# Nanobody substitutions against an EfeO-type cupredoxin-like protein

The target was an EfeO-type cupredoxin-like domain-containing protein from Actinomycetes, possibly just one domain of it. The binder was a 113-residue nanobody, numbered here sequentially along its chain.

Target sequence: MKTVHALLLALLVLAGCSATPQASPPAEPLVLRLSVEQASPQRVEAVRGQAVELTVTSEQPVDVHVHGIDVLAKAESGKPAVLKFTVDRTGTFDVEAHPDTLLVQLVVR

Starting nanobody: EVQLVESGGGVVQPGGSLRLSCVASRIDFSSEAMAWYRQTPGNQRDWLATILSSGELFYADSVKGRFTVSRDNAKNTVYLQMNSLRPEDTALYYCRDLFSDYWGQGTLVTVSS

Modelled complex:
């Protein structure tokens, strides 16, 4: 009965290197509609691994780019760009309609 | 102005089912993303489910497998089918258009044991 304690302590030491607590990303997706013509850039918070869907409208043909993760789509009159992605690291990621229209900054935590 | 009207709430026993409806007006509903929330007496408004304009679906873990969201764009309506209801599902249920600040007024669901 007394020798069992040594074995349990050894097992606890090995198990003590188990995964650090990490909050699961929210299941709620981040869903945004953005307009190139009415761009008013804001910072929008997201969580690492959160599903993101951006819908970007434009009266002119444009390329839409999520910098840092290189997600691209095209928008034109009557055909919005729809960008679906996750971001697997923390940081600030610019969403731009080329050449120089900032739509939003995603602040991923 | 966007208008959302929820209906279908009521009193049901544990294990029962209800289907909620939310009718939207004054928007191009087919391009909107819609979501369901609930609020308990403790003043918490909890996200339950989202349906994107594409039909893609997202669920909170607490309702996954029991609740199903769907839409009928011809009727400007989003639905929440609730199965296997529990007393903790008792709440005021809201639909929301995710691109506007508009919410419905809510429909009450009571699951009494």
């Amino acid at each position: 009965m007394k020798t069992v304690h040594a074995l349990l302590l050894a097992l606890l030491v090995l198990a003590g290197c188990s995964a650090t607590p990490q909050a699961s990303p929210p299941a709620e997706p981040l869903v945004l509609r953005l307009s190139v013509e009415q761009a008013s850039p804001q910072r929008v918070e997201a969580v690492r691994g959160q599903a993101v869907e951006l819908t970007v409208t434009s009266e002119q043909p444009v390329d839409v780019h999520v910098h840092g993760i290189d997600v691209l789509a095209k928008a034109e009159s009557g055909k919005p760009a729809v960008l679906k992605f996750t971001v697997d690291r923390t940081g600030t990621f610019d969403v731009e309609a080329h050449p120089d229209t900032l739509l939003v900054q995603l602040v991923v935590r | 102005e966007v208008q959302l009207v929820e209906s279908g709430g009521g009193v049901v026993q544990p294990g029962g089912s209800l289907r909620l409806s939310c009718v939207a007006s004054r928007i191009d509903f087919s391009s909107e993303a819609m979501a369901w929330y609930r609020q308990t007496p403790g003043n918490q408004r909890d996200w339950l489910a989202t349906i994107l304009s594409s039909g893609e679906l997202f669920y909170a873990d607490s309702v996954k497998g029991r609740f199903t969201v769907s839409r009928d764009n011809a009727k400007n309506t989003v639905y929440l089918q609730m199965n296997s209801l529990r007393p903790e599902d008792t709440a005021l249920y809201y639909c929301r258009d995710l691109f506007s600040d508009y919410w419905g007024q809510g429909t009450l669901v009571t699951v009494s044991s």

The site combined a target loop (Ala27, Glu28, Pro29) with strands bearing nonpolar Val31, Leu32 and Ala51 and charged Arg33, Glu53 and Lys84. Every structure and binding outcome below was computed, and none was measured. Each candidate was compared with the baseline, the best design up to that point.

## L52P

The binder's Leu52, in CDR2, rested against target Val31 and Glu53. For predicted binding, L52P was highly beneficial, and it became the baseline.

Pro52 still touched Glu53. Elsewhere, binder Ser54 gained a hydrogen bond to Glu53, and binder Tyr37 settled against target Glu28. Proline is compact and restricts the backbone, so it may have held CDR2 in a shape that suited these strands.

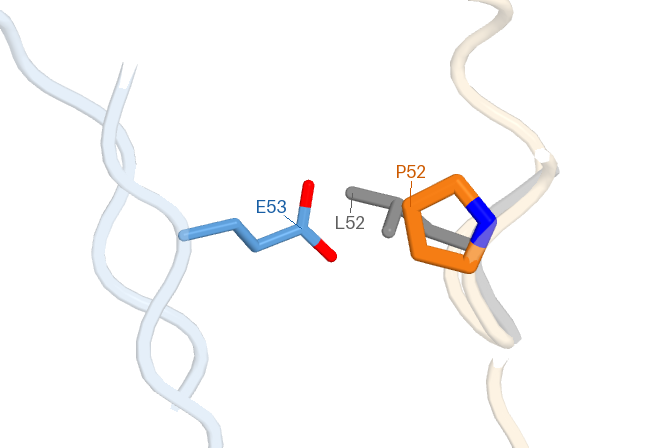
L52P near target Glu53, with the old side chain gray, the new one orange and target residues blue. The close-ups each come from a single predicted structure, whose polar contacts are dashed; the description keeps to bonds found in a majority of the models.

## F58L

Binder Phe58, also in CDR2, lay against target Pro29 and Ala51. The F58L variant was predicted to bind much worse.

No reliable binding arrangement emerged. Leucine is hydrophobic too, but it lacks the flat aromatic face that probably fitted against the ring of Pro29.

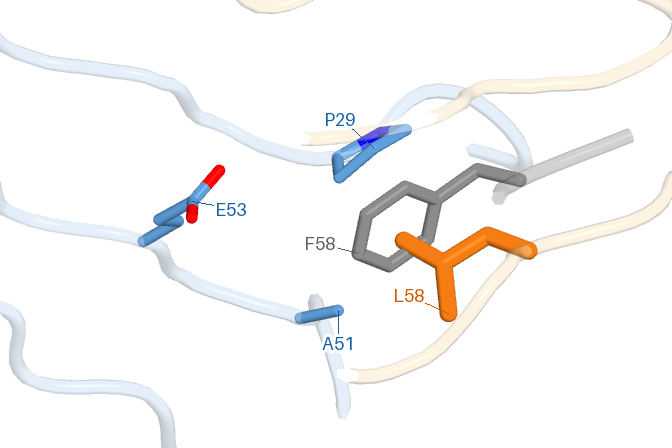
F58L with target Pro29, Ala51 and Glu53.

## L98Q

In the binder's CDR3, Leu98 made a nonpolar contact with target Val31. The L98Q variant lost predicted affinity.

Gln98 only grazed target Glu28 and Val31, the nanobody shifted, and binder Ser31 lost its backbone hydrogen bond to target Arg33. A polar amide was probably a poor partner for valine's methyl groups.

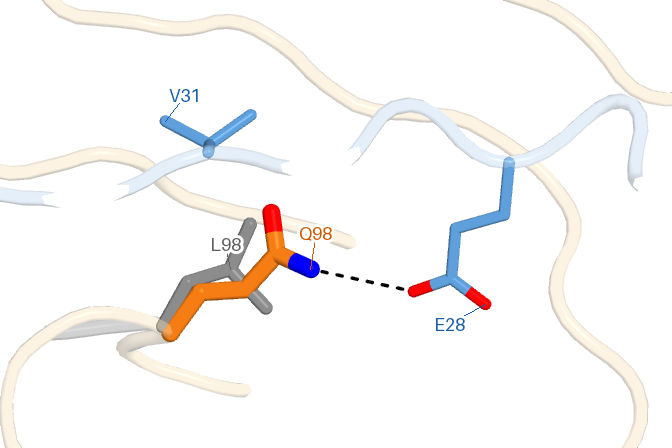
L98Q with target Glu28 and Val31.

## L98F

L98F put an aromatic ring in place of the same binder leucine, beside target Val31. Predicted binding was far worse than the baseline's.

The complex could not be modelled with confidence. Hydrophobicity alone seemed insufficient here, perhaps because the rigid ring was too bulky for the space.

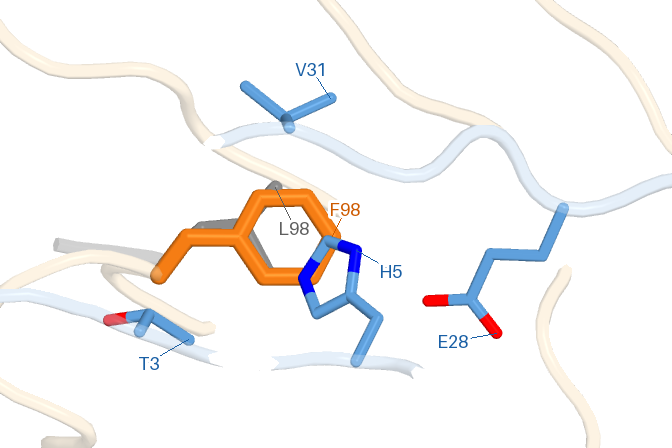
L98F overlaid on the baseline pose, with target Thr3, His5, Glu28 and Val31.

## L98N

L98N exchanged the binder leucine touching target Val31 for a short amide. It yielded a binder expected to grip the target much less firmly.

Again, no dependable pose was found. Asparagine resembles leucine in outline but is polar, so the position appeared to need both leucine's shape and its hydrophobicity. Leu98 stayed.

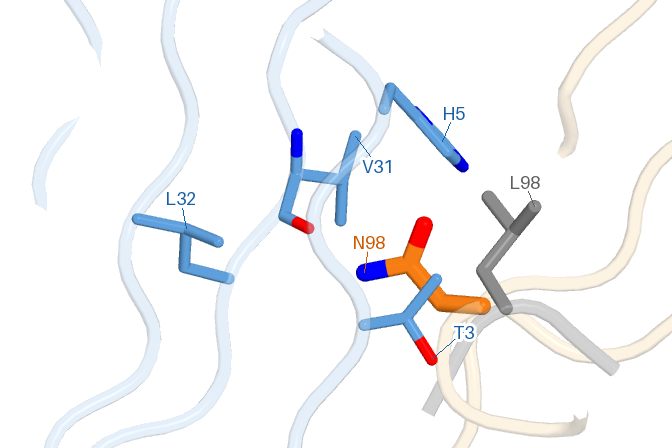
L98N overlaid on the baseline pose, with target Thr3, His5, Val31 and Leu32.

## F99M

Binder Phe99, in CDR3, spanned target Val31, Leu32 and Arg33. With F99M, predicted binding weakened sharply.

The candidate had no convincing placement on the target. Methionine is nonpolar but narrow and flexible, and it probably could not cover this stretch of strand as a ring did.

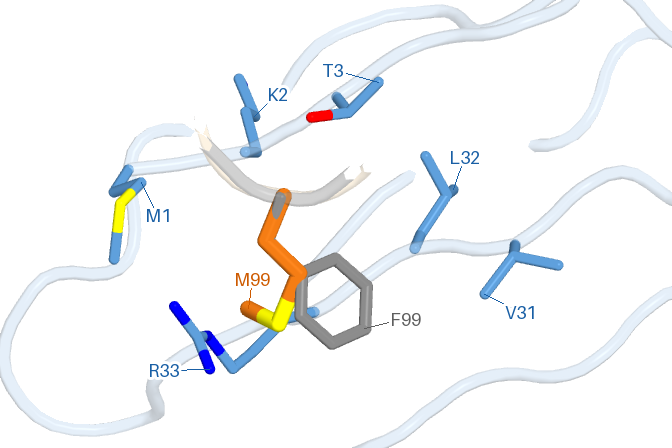
F99M overlaid on the baseline pose, with target residues including Val31, Leu32 and Arg33.

## F58Y

F58Y added a hydroxyl to the binder ring that met target Pro29 and Ala51. The substitution was beneficial for predicted binding and joined L52P in the baseline.

Tyr58 kept the Pro29 contact, gave up Ala51 and formed a hydrogen bond to target Glu53. Binder Glu56 also no longer sat close to the like charge of Glu53. Tyrosine likely helped by preserving the aromatic face while offering the carboxylate a donor.

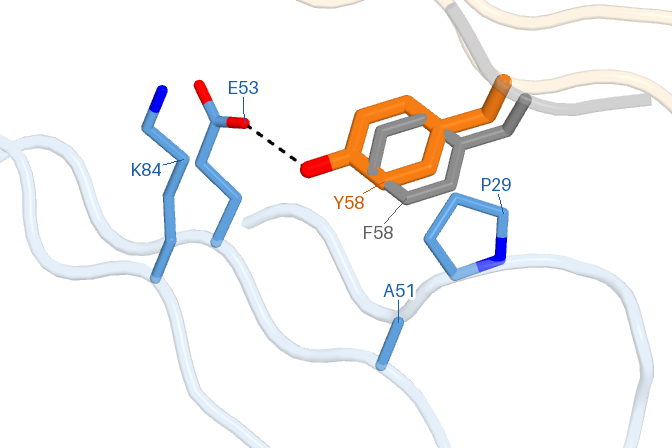
F58Y with target Pro29, Ala51, Glu53 and Lys84.

## E56T

Binder Glu56, in CDR2, lay against target Lys84 and formed a salt bridge with it. The E56T variant was predicted to bind better, making L52P/E56T/F58Y the baseline.

Thr56 stayed against Lys84 and hydrogen-bonded to both it and target Glu53, while binder Ser54 gained contact with target Val82. A short, neutral hydroxyl side chain can serve an acid and a base alike. That probably suited this mixed patch better than a negative charge, even at the cost of a salt bridge.

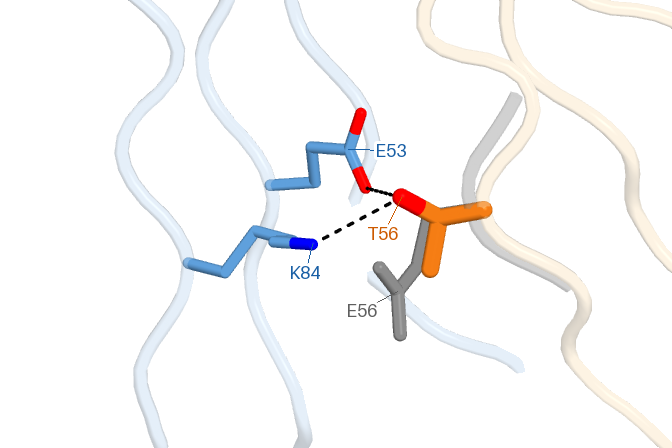
E56T with target Glu53 and Lys84.

## L57T

Binder Leu57, in CDR2, had no steady contact with the target. The L57T variant roughly kept the baseline's predicted affinity and was not carried forward.

Thr57 made no steady contact either, which probably explains the tolerance. Neighboring Thr56 lost its hydrogen bond to target Glu53, suggesting that this bond was not essential by itself.

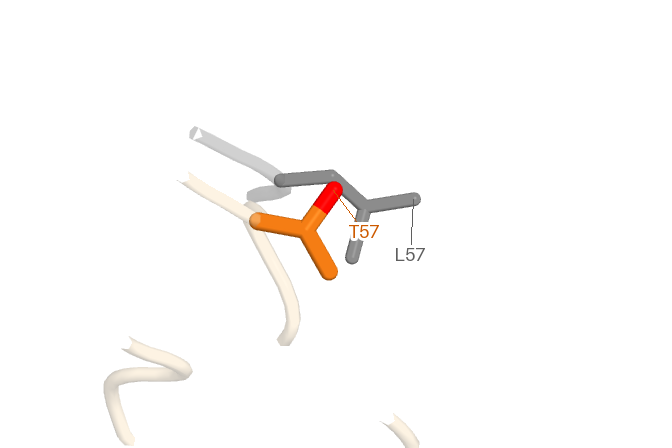
L57T, with no target residue close enough to be drawn.

## F99R

F99R replaced the binder ring covering target Val31, Leu32 and Arg33 with a positively charged side chain. Modelled binding fell far below the baseline's.

Arg99 sat near target Arg33, the pose shifted, and binder Glu32 lost its salt bridge to Arg33. Charge repulsion probably compounded the loss of aromatic packing.

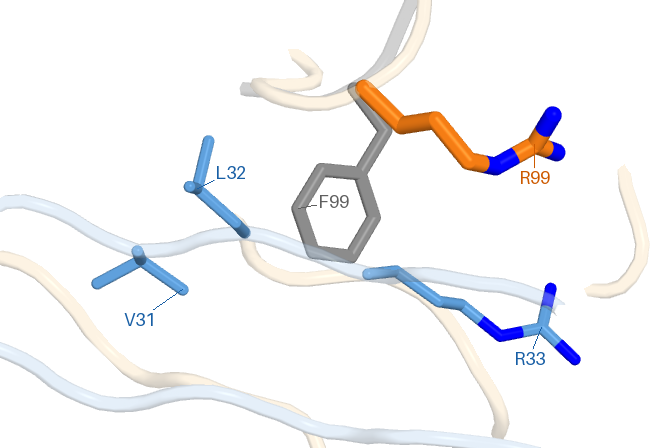
F99R with target Val31, Leu32 and Arg33.

## S53A

Binder Ser53, in CDR2, only brushed target Thr55. S53A gave a binder expected to grip about as firmly, so the baseline stood.

Ala53 had no lasting target contact, and binder Ser54 no longer touched target Val82. Neither that contact nor the Ser53 hydroxyl appeared to contribute much.

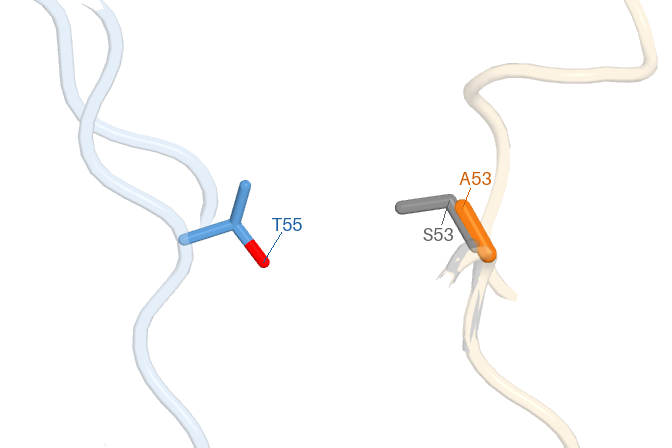
S53A with target Thr55.

## F99Y

F99Y added a hydroxyl to the binder ring lying across target Val31, Leu32 and Arg33. Predicted binding was essentially unchanged, and Phe99 was retained.

Tyr99 covered the same residues, although binder Pro52 lost a contact it had by then made with target Val31, and binder Ser54 left target Val82. Set beside methionine and arginine, tyrosine suggested that the aromatic ring was what mattered. Its hydroxyl found no hydrogen-bond partner on the target.

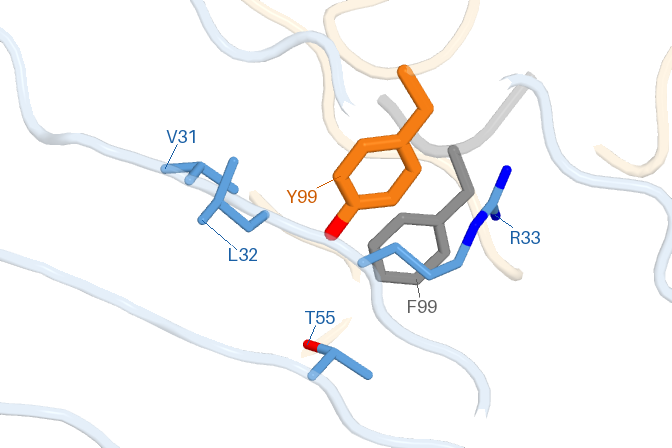
F99Y with target Val31, Leu32, Arg33 and Thr55.

## P52L

Binder Pro52 sat against target Val31 and Glu53, and P52L restored the starting leucine. For predicted binding, this was strongly detrimental.

No trustworthy pose remained, even with Thr56 and Tyr58 present. Since leucine had reached the same target residues in the starting design, proline's advantage more likely came from loop shape or compactness than from additional contacts.

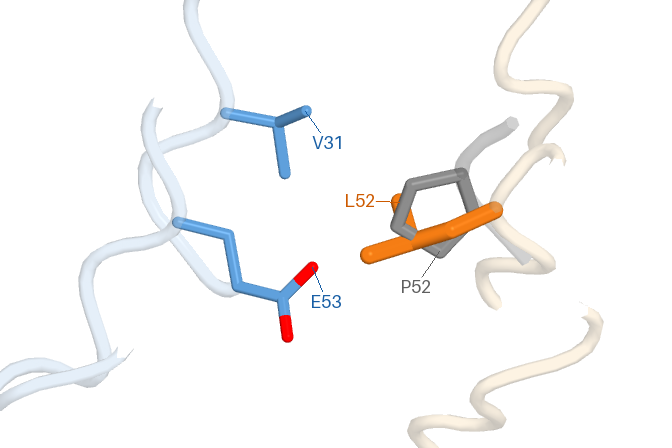
P52L with target Val31 and Glu53.

## S54H

Binder Ser54, in CDR2, hydrogen-bonded to target Glu53 and touched Val82. The S54H variant was predicted to bind far worse.

His54 made only glancing contact with Glu53. Binder Pro52 lost target Val31, and binder Thr56 lost both its bond to Glu53 and its packing against target Lys84. The larger ring probably unsettled the fit of the whole loop.

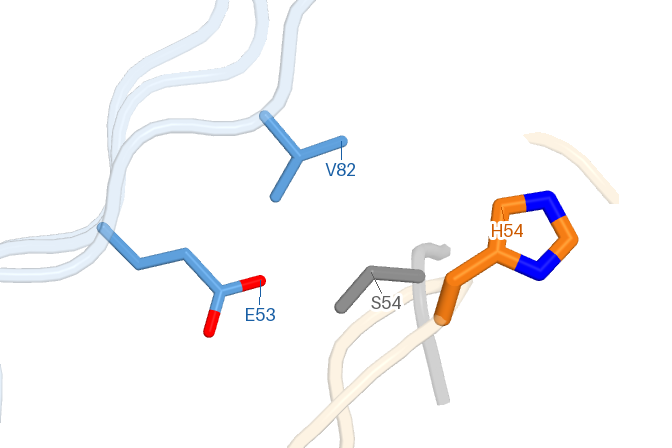
S54H with target Glu53 and Val82.

## L98F with Thr56 and Tyr58 present

Binder Leu98 still rested against target Val31 when L98F was tried on the updated baseline. The variant lost much of its predicted affinity.

As before, its position on the target could not be established. The gains in CDR2 did not compensate for what was probably a poor steric fit in CDR3.

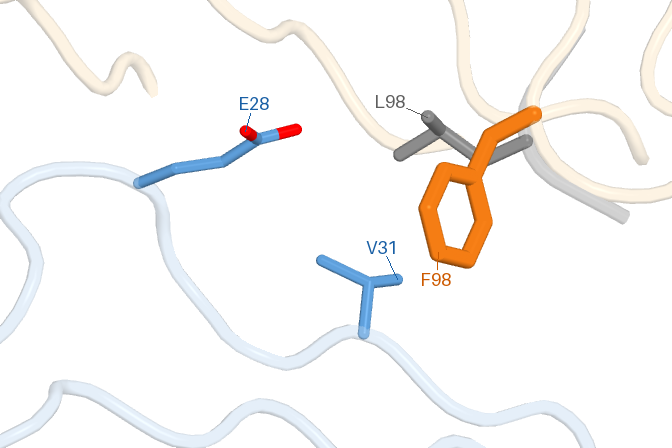
L98F with target Glu28 and Val31.

## S31P

Binder Ser31, in CDR1, hydrogen-bonded to target Arg33, including through a backbone interaction. Predicted binding after S31P was worse than the baseline's.

Pro31 made no steady target contact. Binder Tyr58 picked up target Ala51, but binder Ser54 lost target Val82, and binder Thr56 lost its bond to target Glu53 and its packing against Lys84. Proline removes the hydroxyl and constrains the backbone, either of which could have cost the hold on Arg33.

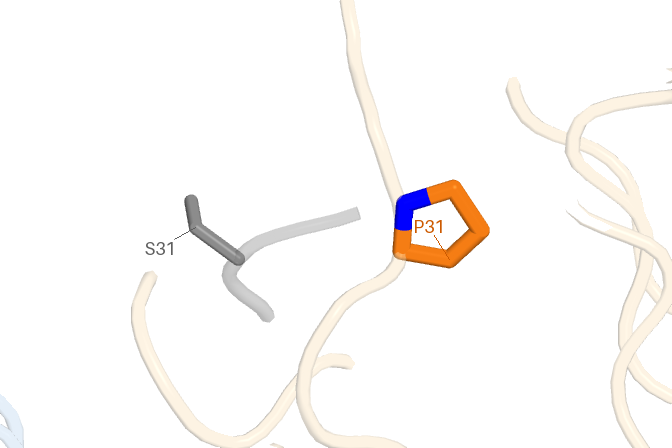
S31P, with no target residue close enough to be drawn.

## T50F

Binder Thr50, in CDR2, sat against target Pro29. T50F produced a binder expected to hold the target far less firmly.

The nanobody adopted a different pose, with Phe50 against target His67 and Glu96. The large ring probably could not fit beside Pro29, and its new contacts did not make up for the original arrangement.

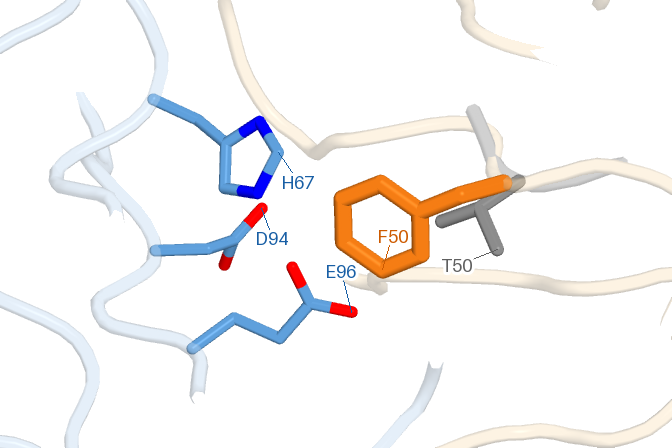
T50F with target His67, Asp94 and Glu96.

## Y58F

Binder Tyr58 lay against target Pro29 and hydrogen-bonded to Glu53. When Y58F removed its hydroxyl, predicted binding weakened.

Phe58 kept the Pro29 contact but could not bond to Glu53, and binder Thr56 stopped packing against target Lys84. Together with F58Y, this reversal supported a real contribution from the hydroxyl in the models.

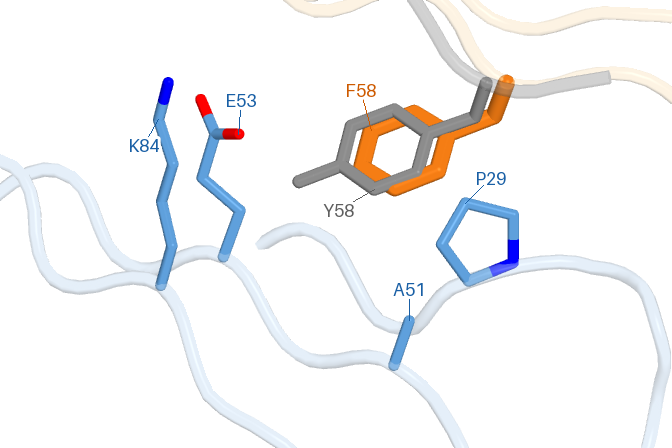
Y58F with target Pro29, Ala51, Glu53 and Lys84.

## T56S

Binder Thr56 hydrogen-bonded to target Glu53 and Lys84 and also nestled against the lysine. For predicted binding, T56S was about neutral, and the baseline was kept.

Ser56 preserved the hydrogen bonds but lost the packing. A small, uncharged hydroxyl side chain therefore seemed to be the useful feature, with threonine's methyl group adding little.

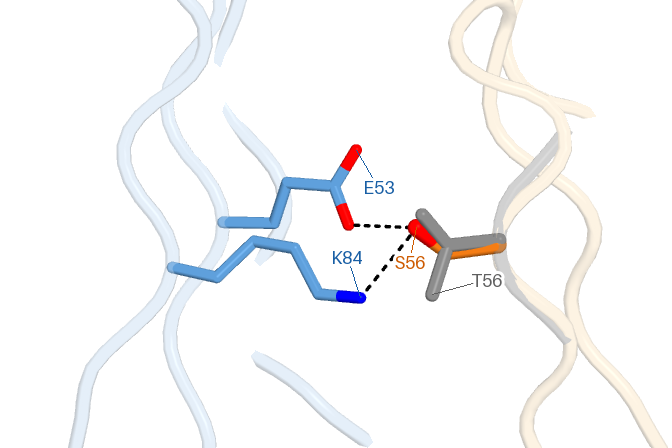
T56S with target Glu53 and Lys84.

## The final design

The best design was L52P/E56T/F58Y, with all its substitutions in CDR2. It was predicted to bind far better than the starting nanobody, and its interface was modelled with confidence.

Final nanobody: EVQLVESGGGVVQPGGSLRLSCVASRIDFSSEAMAWYRQTPGNQRDWLATIPSSGTLYYADSVKGRFTVSRDNAKNTVYLQMNSLRPEDTALYYCRDLFSDYWGQGTLVTVSS

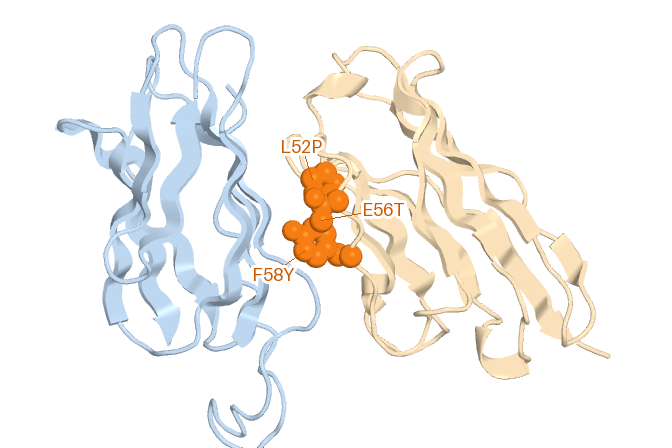
The final complex, with the target pale blue, the binder pale orange and the side chains that differ from the start shown as orange spheres.

## What this target wants from a binder

Around target Glu53 and Lys84, the predictions favored a compact CDR2 with neutral hydroxyl groups: proline at binder position 52, serine at 54, and threonine or serine at 56. Tyrosine was preferred at 58, where its ring met target Pro29 and its hydroxyl reached Glu53.

Along target Val31, Leu32 and Arg33, they favored leucine at binder position 98 and phenylalanine or tyrosine at 99, with binder Ser31 hydrogen-bonding to Arg33. Binder Glu32 formed a salt bridge with that arginine, while binder Tyr37 and Trp47 met the target's Ala27–Pro29 loop, although these three binder residues were never varied. Binder positions 53 and 57 tolerated the substitutions tried.

The predictions argued against bulky rings at binder positions 50, 54 and 98, polar amides at 98, proline at 31, and a return to leucine at 52 or glutamate at 56. They also disfavored giving up the aromatic ring at 58 or 99, including for a positive charge beside target Arg33.